Scientist: Which surface does this minibinder cover on bacterial translation initiation factor IF-3?

The target sequence is: MRIHRHRQQKPKYNIPIYRINEKITNPEVRVIDDEEKMLGIISTEEALRIAHSKEMDLVEVSPKAEPPVCKILDFGQFKYQKEKEVKKQKAQSKEVDTKGIRLSVRIGDHDFDVRLGQAKGFLERGDKVRVELMLRGREKAHRDVGIEVAQRFVTELQKIYPLRIEQPIAYQMGKIIAIVARS

The starting binder, 67 residues long, is: SEEERERRIAEELLVRFVAKYPFYAYPLNDDKHMEEYREFVRERLKTKSPKEIAEEVLDFVLELENQ

A model of the two together, with the target as the first chain:
């Protein structure tokens, strides 16, 4: 059983930690109310009072501004909307997806043409193509042969479409990888 | 000074951005990214008005998110 030692880097899409209400440390903040009205720069104490009077939260949405910018909002609703938007961003970035095409050192002509057709289809949809060639056993000592197969594949794709090479052919950890997209 | 003017313009653009797009402001919760934002504004001011730059802030922030 392969141990999955590398947890993927923590996703950028984790919901950020916000300072809210009494956690806000700056004595003055710029406030935007729940109706997007600019209240200007006021004391944090006064901003808390306004948020409390509306049964809402004071949320430090831009702590590195000078002074920090806070917004009066329902934090539960804000957090929910942020979670929904992060999921939407991930779904949208997957619309321009990278599709894997796997090759082998000893790929036959028929299988090569099948893979080429698949790659053509992905490129036609606007997807990127990741060409992957696993080197197995003794093939790892002869990676030049695998590079030649991968290069031939990219060259044949270039005859069909002008390509942008996002990742040139490279050897990494027993794999030969390239990433290409339509120009 | 010119640097102070550019910094004030960057802050004004930030406030307008946060008012309109509070969901997207969080990448600027980092000191490094905030400084990159200020540099972005400074560079664009060489050739563009603040109004034109305002239309580019969202794209800049989304690009930071993808780094």

Colleague: It covers a patch of strands, neighboring loops and a stretch of helix. All structures and effects on binding here are computational predictions, not measurements.

The binder's first helix lies across target Arg30, Ile32, Met38 and Val61. Its second reaches target Lys71, Phe78, Lys82 and Glu85, and its third meets the target loop running from Pro63 to Glu66.

Scientist: Is the binder improved by Ala54→Glu, in its fourth helix?

Colleague: It appears not; predicted binding hardly changes. Ala54 has no steady contact with the target, and the variant cannot be placed reliably enough to say what glutamate does. We keep the starting design.

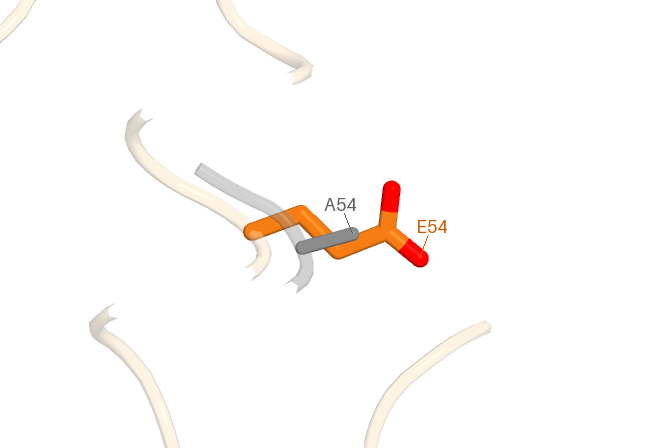
Ala54→Glu is shown with the old side chain gray and the new one orange; target residues, blue in close-ups, are too distant to appear. The close-ups each come from a single predicted structure, whose polar contacts are dashed; some don't hold up in repeat predictions, and the text doesn't count them.

Scientist: How's binding affected by Phe23→Asp, in the second helix?

Colleague: It isn't, really, in the prediction. Binder Phe23 rests against target Phe78 and Gln81, and its backbone hydrogen-bonds to Lys82. Aspartate removes the ring, but this variant's placement is uncertain, so the contacts cannot explain the tie. The starting design stays.

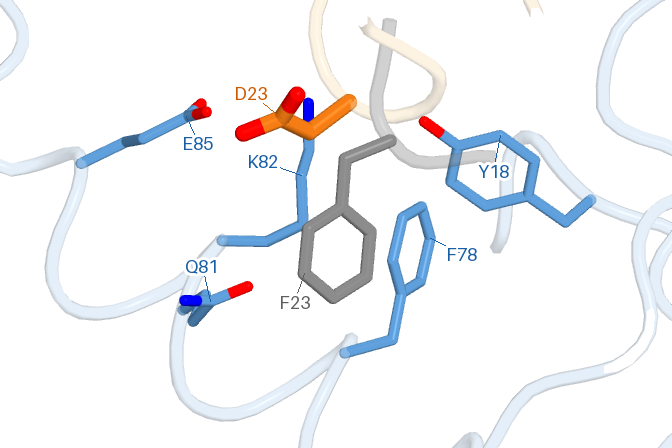
Phe23→Asp is shown with target Tyr18, Phe78, Gln81, Lys82 and Glu85.

Scientist: Would swapping to the Leu28→Phe variant improve our hit?

Colleague: No, a predicted setback. Leu28, in the binder's second helix, only grazes target Lys64. A bulkier ring may be hard to accommodate, though without a dependable model of the complex that is a guess. Leucine stays.

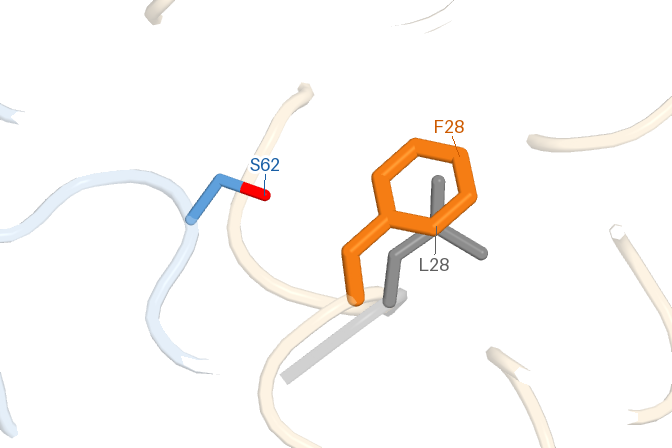
Leu28→Phe is overlaid on the earlier design's pose, beside target Ser62.

Scientist: Is the binder improved by Met34→Phe/Leu62→Glu?

Colleague: It appears so; predicted binding improves. In the third helix, Phe34 lies against target Lys64 as methionine did, and a flat ring may support lysine's hydrocarbon stem better. In the fourth, Glu62 gives up leucine's faint touch on target Gln89.

The binder also shifts. Its Pro22 gains target Phe78, while its Leu14 leaves target Ala65, its Phe23 loses the backbone hydrogen bond, and its Arg38 loses a salt bridge to target Glu66. This comparison cannot divide the credit, and both replacements enter the best design so far.

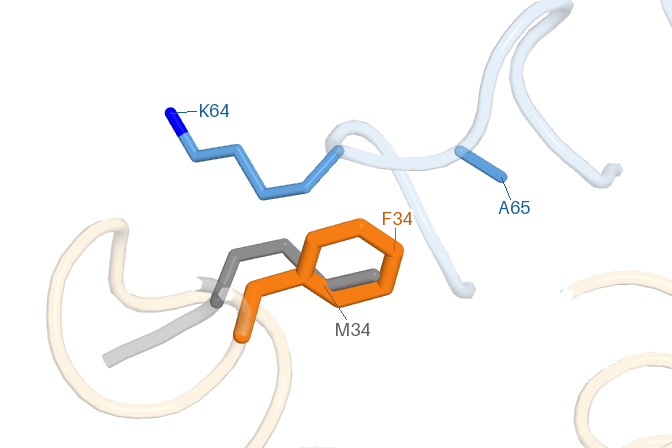
Met34→Phe is shown with target Lys64 and Ala65.

Scientist: How's binding affected by adding Arg7→Lys, in the first helix?

Colleague: Hardly at all, as modelled. Binder Arg7 now only brushes target Glu66, and lysine finds no steady partner, so there is probably little at stake. Binder Tyr26 also loses contact with target Tyr18. We keep arginine.

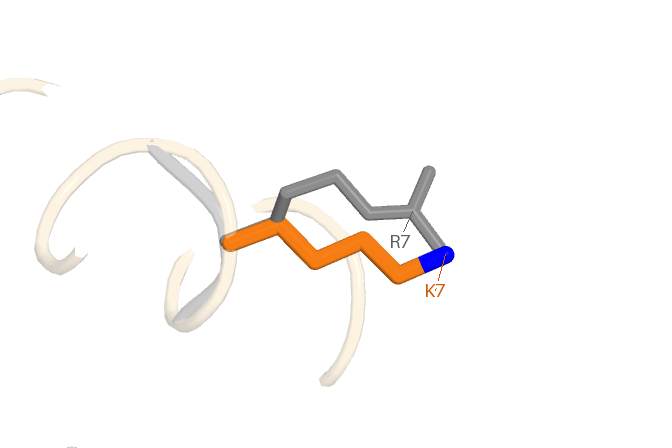
Arg7→Lys is shown with the old binder overlaid on the new pose and no target residue near enough to draw.

Scientist: Would trading the best design so far for Glu11→Asp/Arg16→Val/Pro22→Leu help?

Colleague: No, a large predicted setback. In the first helix, Glu11 hydrogen-bonds to the backbone of target Glu66, and Arg16 skims target Met38. In the second, Pro22 nestles against target Lys71 and Phe78. The variant has no reliable bound arrangement. Losing proline's compact, rigid ring could disturb the start of that helix, but any of the three might be responsible. None is kept.

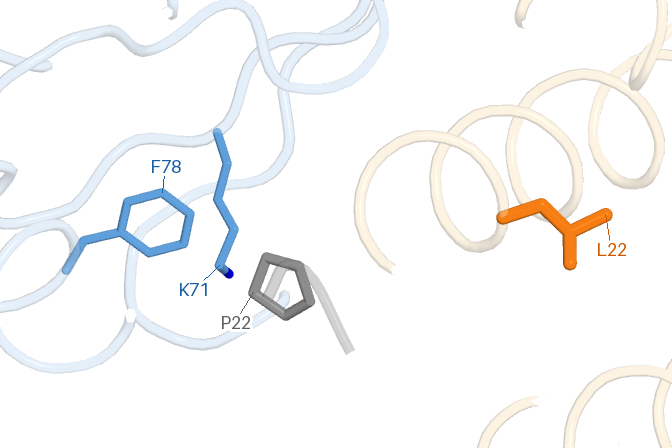
Pro22→Leu is overlaid on the earlier pose, with target Lys71 and Phe78.

Scientist: Is the binder improved by Ala19→Thr/Pro22→Ala/Asp31→Ser?

Colleague: It appears not; predicted binding worsens sharply. Besides Pro22, this changes first-helix Ala19, which fits against target Ile32 and Met38, and third-helix Asp31, which forms a salt bridge with target Lys64. Threonine could crowd a greasy patch, and serine cannot supply the negative charge. Those are inferences, since the new contacts are uncertain. All three replacements are dropped.

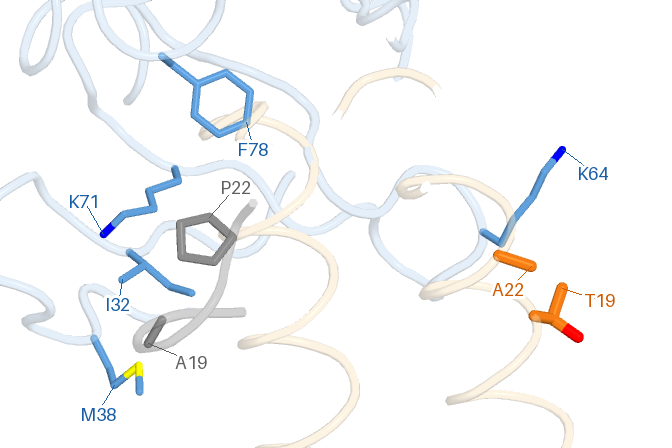
Ala19→Thr and Pro22→Ala are overlaid on the earlier pose, with target Ile32, Met38, Lys64, Lys71 and Phe78.

Scientist: How's binding affected by Glu11→Asp/Val15→Ala/Tyr24→Lys?

Colleague: Positively, and by a wide predicted margin. Binder Asp11 keeps the hydrogen bond to target Glu66's backbone and adds contact with Ala65. At binder position 15, valine meets target Arg30, Ile32 and Met38, whereas alanine meets Arg30, Met38 and Val69. Shorter side chains may let the first helix settle more snugly.

Binder Arg16 now leans on target Met38, while binder Pro22 loses target Phe78. Position 24, in the second helix, has no steady contact before or after. No single replacement is isolated, and all three carry forward.

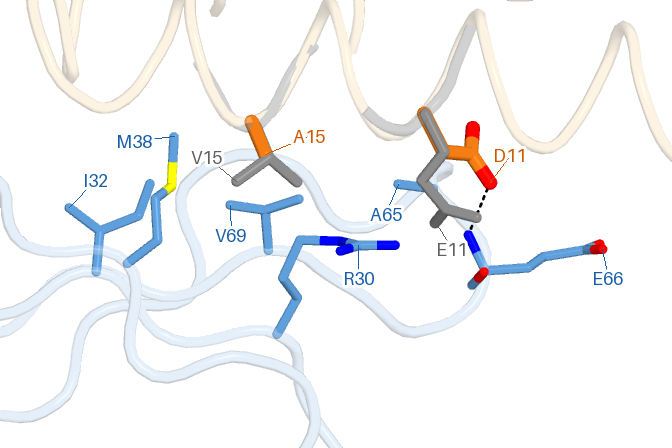
Val15→Ala and Glu11→Asp are shown with the old binder overlaid on the new pose, among target Arg30, Ile32, Met38, Ala65, Glu66 and Val69.

Scientist: Would switching to Asp11→Glu/Phe34→His improve our hit?

Colleague: No, a large computed setback. Binder Glu11 keeps aspartate's contacts and also lies against target Glu66. Binder His34 stays on target Lys64 and hydrogen-bonds to its backbone, but loses Ala65. Binder Arg38 regains its salt bridge.

Elsewhere, binder Leu14, Ala15 and Tyr26 lose target Ser62, Val69 and Tyr18, respectively. The added polar interactions may not repay that lost packing. Asp11 and Phe34 stay.

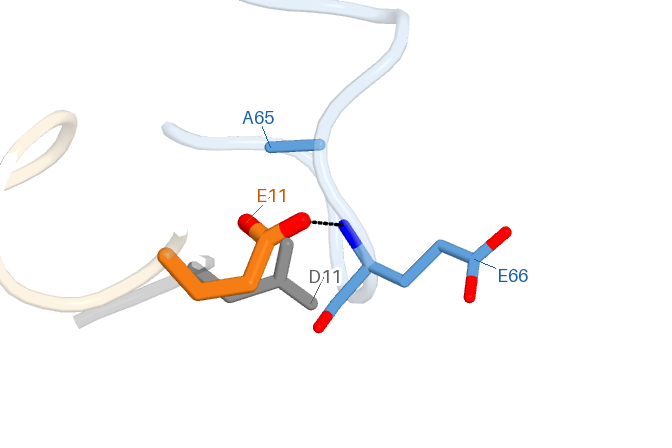
Asp11→Glu is shown with target Ala65 and Glu66.

Scientist: Is the binder improved by Asn29→Tyr, in the second helix?

Colleague: It appears not; modelled binding worsens. Asparagine hydrogen-bonds to the backbone of target Val61 and touches Pro63. Tyrosine keeps both, adds packing against target Pro16, Tyr18 and Val61, and bonds to Glu60's backbone. However, binder Val18 loses target Ile32, and binder Tyr26 loses target Tyr18. The large ring may gain its contacts at the expense of the surrounding fit, so we retain asparagine.

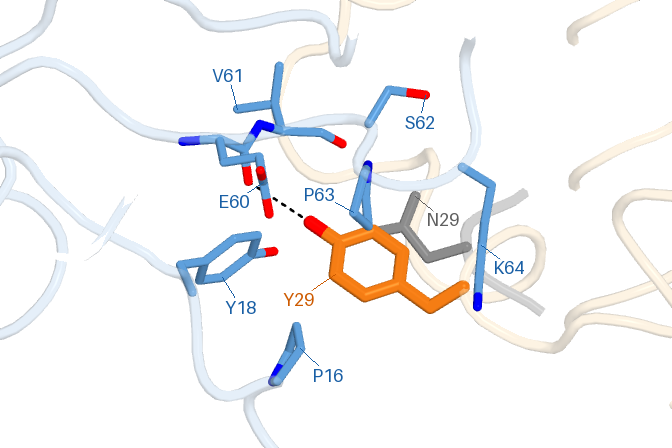
Asn29→Tyr is shown with target Pro16, Tyr18 and Glu60 through Lys64.

Scientist: How's binding affected by Pro27→Val, in the same helix?

Colleague: Positively, the prediction says. Neither residue steadily touches the target, and binder Tyr26 and Phe34 lose target Tyr18 and Ala65, respectively, so contacts don't explain the gain. Valine has the backbone amide hydrogen that proline lacks, which might steady the helix. Val27 joins the best design so far.

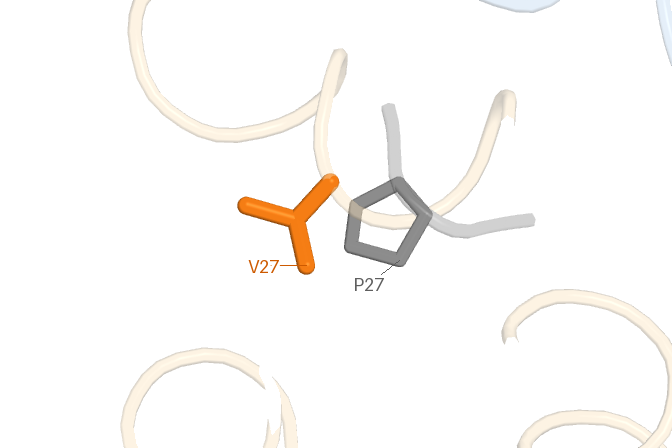
Pro27→Val is shown with no target residue close enough to draw.

Scientist: Would moving to Leu14→Ser/Arg38→Met/Gln67→Glu give us a better binder?

Colleague: No, a major setback is predicted. First-helix Leu14 sits against target Ser62, whereas serine only grazes Ser62, Ala65 and Val69. Third-helix Met38 loses arginine's light touch on target Lys64, and Glu67, at the binder's tail, newly brushes target Lys10 and Lys12.

Binder Arg7 and Asp11 gain contact with target Glu66, and Arg7 hydrogen-bonds to target Lys64's backbone. Losing leucine's bulk plausibly outweighs these gains, though the other replacements may contribute. We keep none.

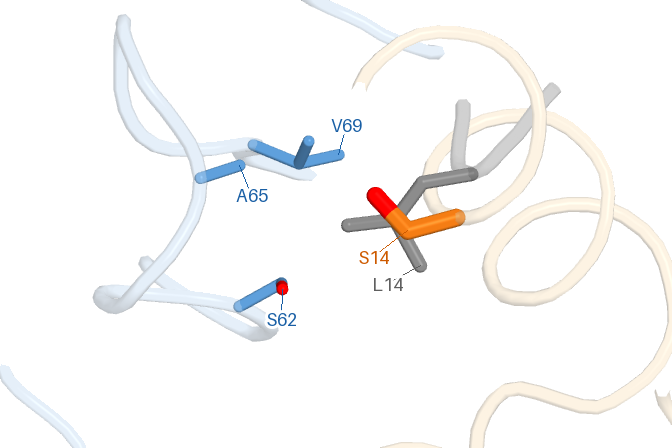
Leu14→Ser is shown with target Ser62, Ala65 and Val69.

Scientist: Is the binder improved by Arg16→Val/Ser49→Thr?

Colleague: It appears not; expected binding is about the same. Valine contacts target Met38 as arginine does, suggesting that this contact needs no charge. Binder position 49 lies in a loop, with no steady target contact either way. Neither replacement is adopted.

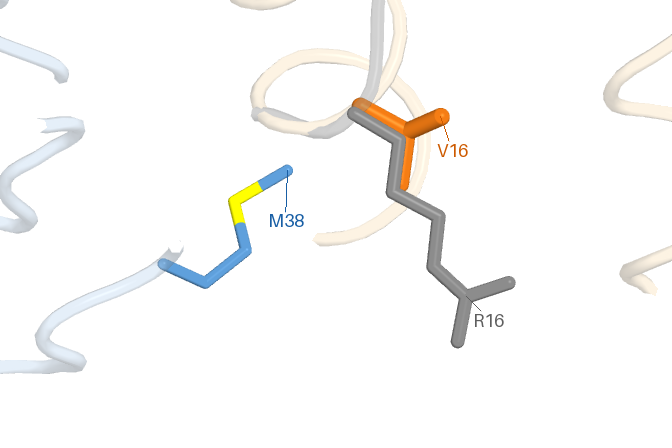
Arg16→Val is shown beside target Met38.

Scientist: How's binding affected by Lys20→Tyr/Asn66→Ile?

Colleague: Very negatively, as computed. First-helix Lys20 has no steady partner on the target, and fourth-helix Asn66 just reaches target Lys12. Both become more hydrophobic, but the variant cannot be placed with confidence, and those sparse contacts don't explain the drop. Both are discarded.

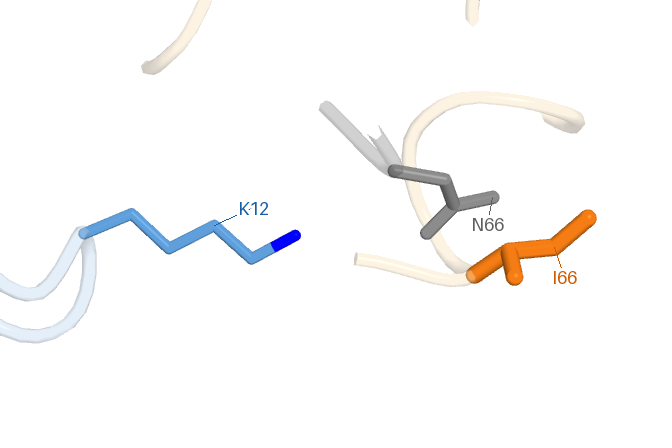
Asn66→Ile is overlaid on the earlier pose, near target Lys12.

Scientist: Would putting Phe23→Asp into the best design so far improve our hit?

Colleague: Yes, a predicted improvement, and it is kept. The ring's contacts with target Phe78 and Gln81 disappear, and aspartate sits near target Glu85, a like charge, so the contacts offer no clear reason. Nearby target Lys82 might make an acid tolerable, but no salt bridge is modelled. The same replacement is neutral in the starting design, so its value seems to depend on the rest of the binder.

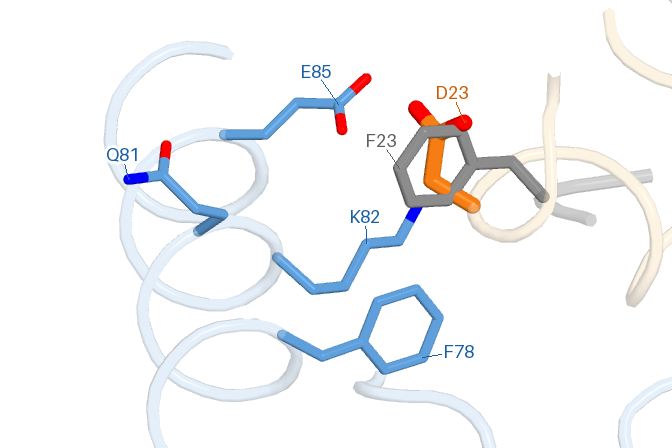
Phe23→Asp is shown with target Phe78, Gln81, Lys82 and Glu85.

Scientist: Is the binder improved by Phe34→Met?

Colleague: It appears not; predicted binding worsens greatly. Either side chain rests on target Lys64. With methionine, however, binder Asp11 loses both target Ala65 and its hydrogen bond to Glu66, and binder Leu14 loses target Ser62, although binder Ala25 gains target Val61. This lone replacement shows that Phe34 matters in this setting, perhaps by holding the target loop against the first helix. Phenylalanine stays.

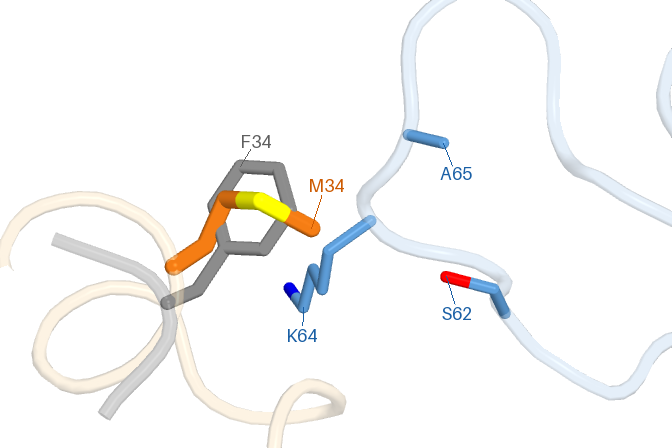
Phe34→Met is shown with target Ser62, Lys64 and Ala65.

Scientist: Which design comes out best overall?

Colleague: The one carrying Glu11→Asp/Val15→Ala/Phe23→Asp/Tyr24→Lys/Pro27→Val/Met34→Phe/Leu62→Glu. It is predicted to bind far better than the start, and its interface is modelled with confidence.

Its sequence is: SEEERERRIADELLARFVAKYPDKAYVLNDDKHFEEYREFVRERLKTKSPKEIAEEVLDFVEELENQ

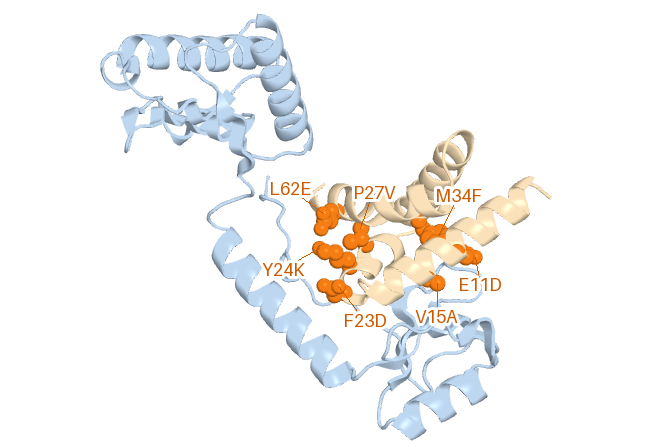
The whole complex is shown with the target pale blue, the binder pale orange and the side chains that differ from the start as orange spheres.

Scientist: So what does this target want from a binder?

Colleague: The predictions favor a close fit around the target's Val61 to Glu66 stretch. The clearest preferences are phenylalanine over methionine at binder position 34, against target Lys64, and asparagine over tyrosine at 29, bonding to target Val61's backbone. Binder Asp31 pairs with that same lysine, Asp11 offers a short acid to the loop's backbone, and Leu14 supplies bulk against target Ser62, though these three are only varied alongside other replacements.

Across the target's strands, the favored design uses compact nonpolar side chains at Ala15, Val18 and Ala19, with its Pro22 against target Lys71 and Phe78. Valine at binder position 27 and, in this setting, aspartate at 23 also help, for less certain reasons.

The predictions disfavor the aromatic replacements at binder positions 28 and 29, and the combinations that remove Pro22, shrink Leu14, pair Glu11 with His34, or make positions 20 and 66 hydrophobic. They favor preserving the fit across the whole patch over adding contacts at one spot.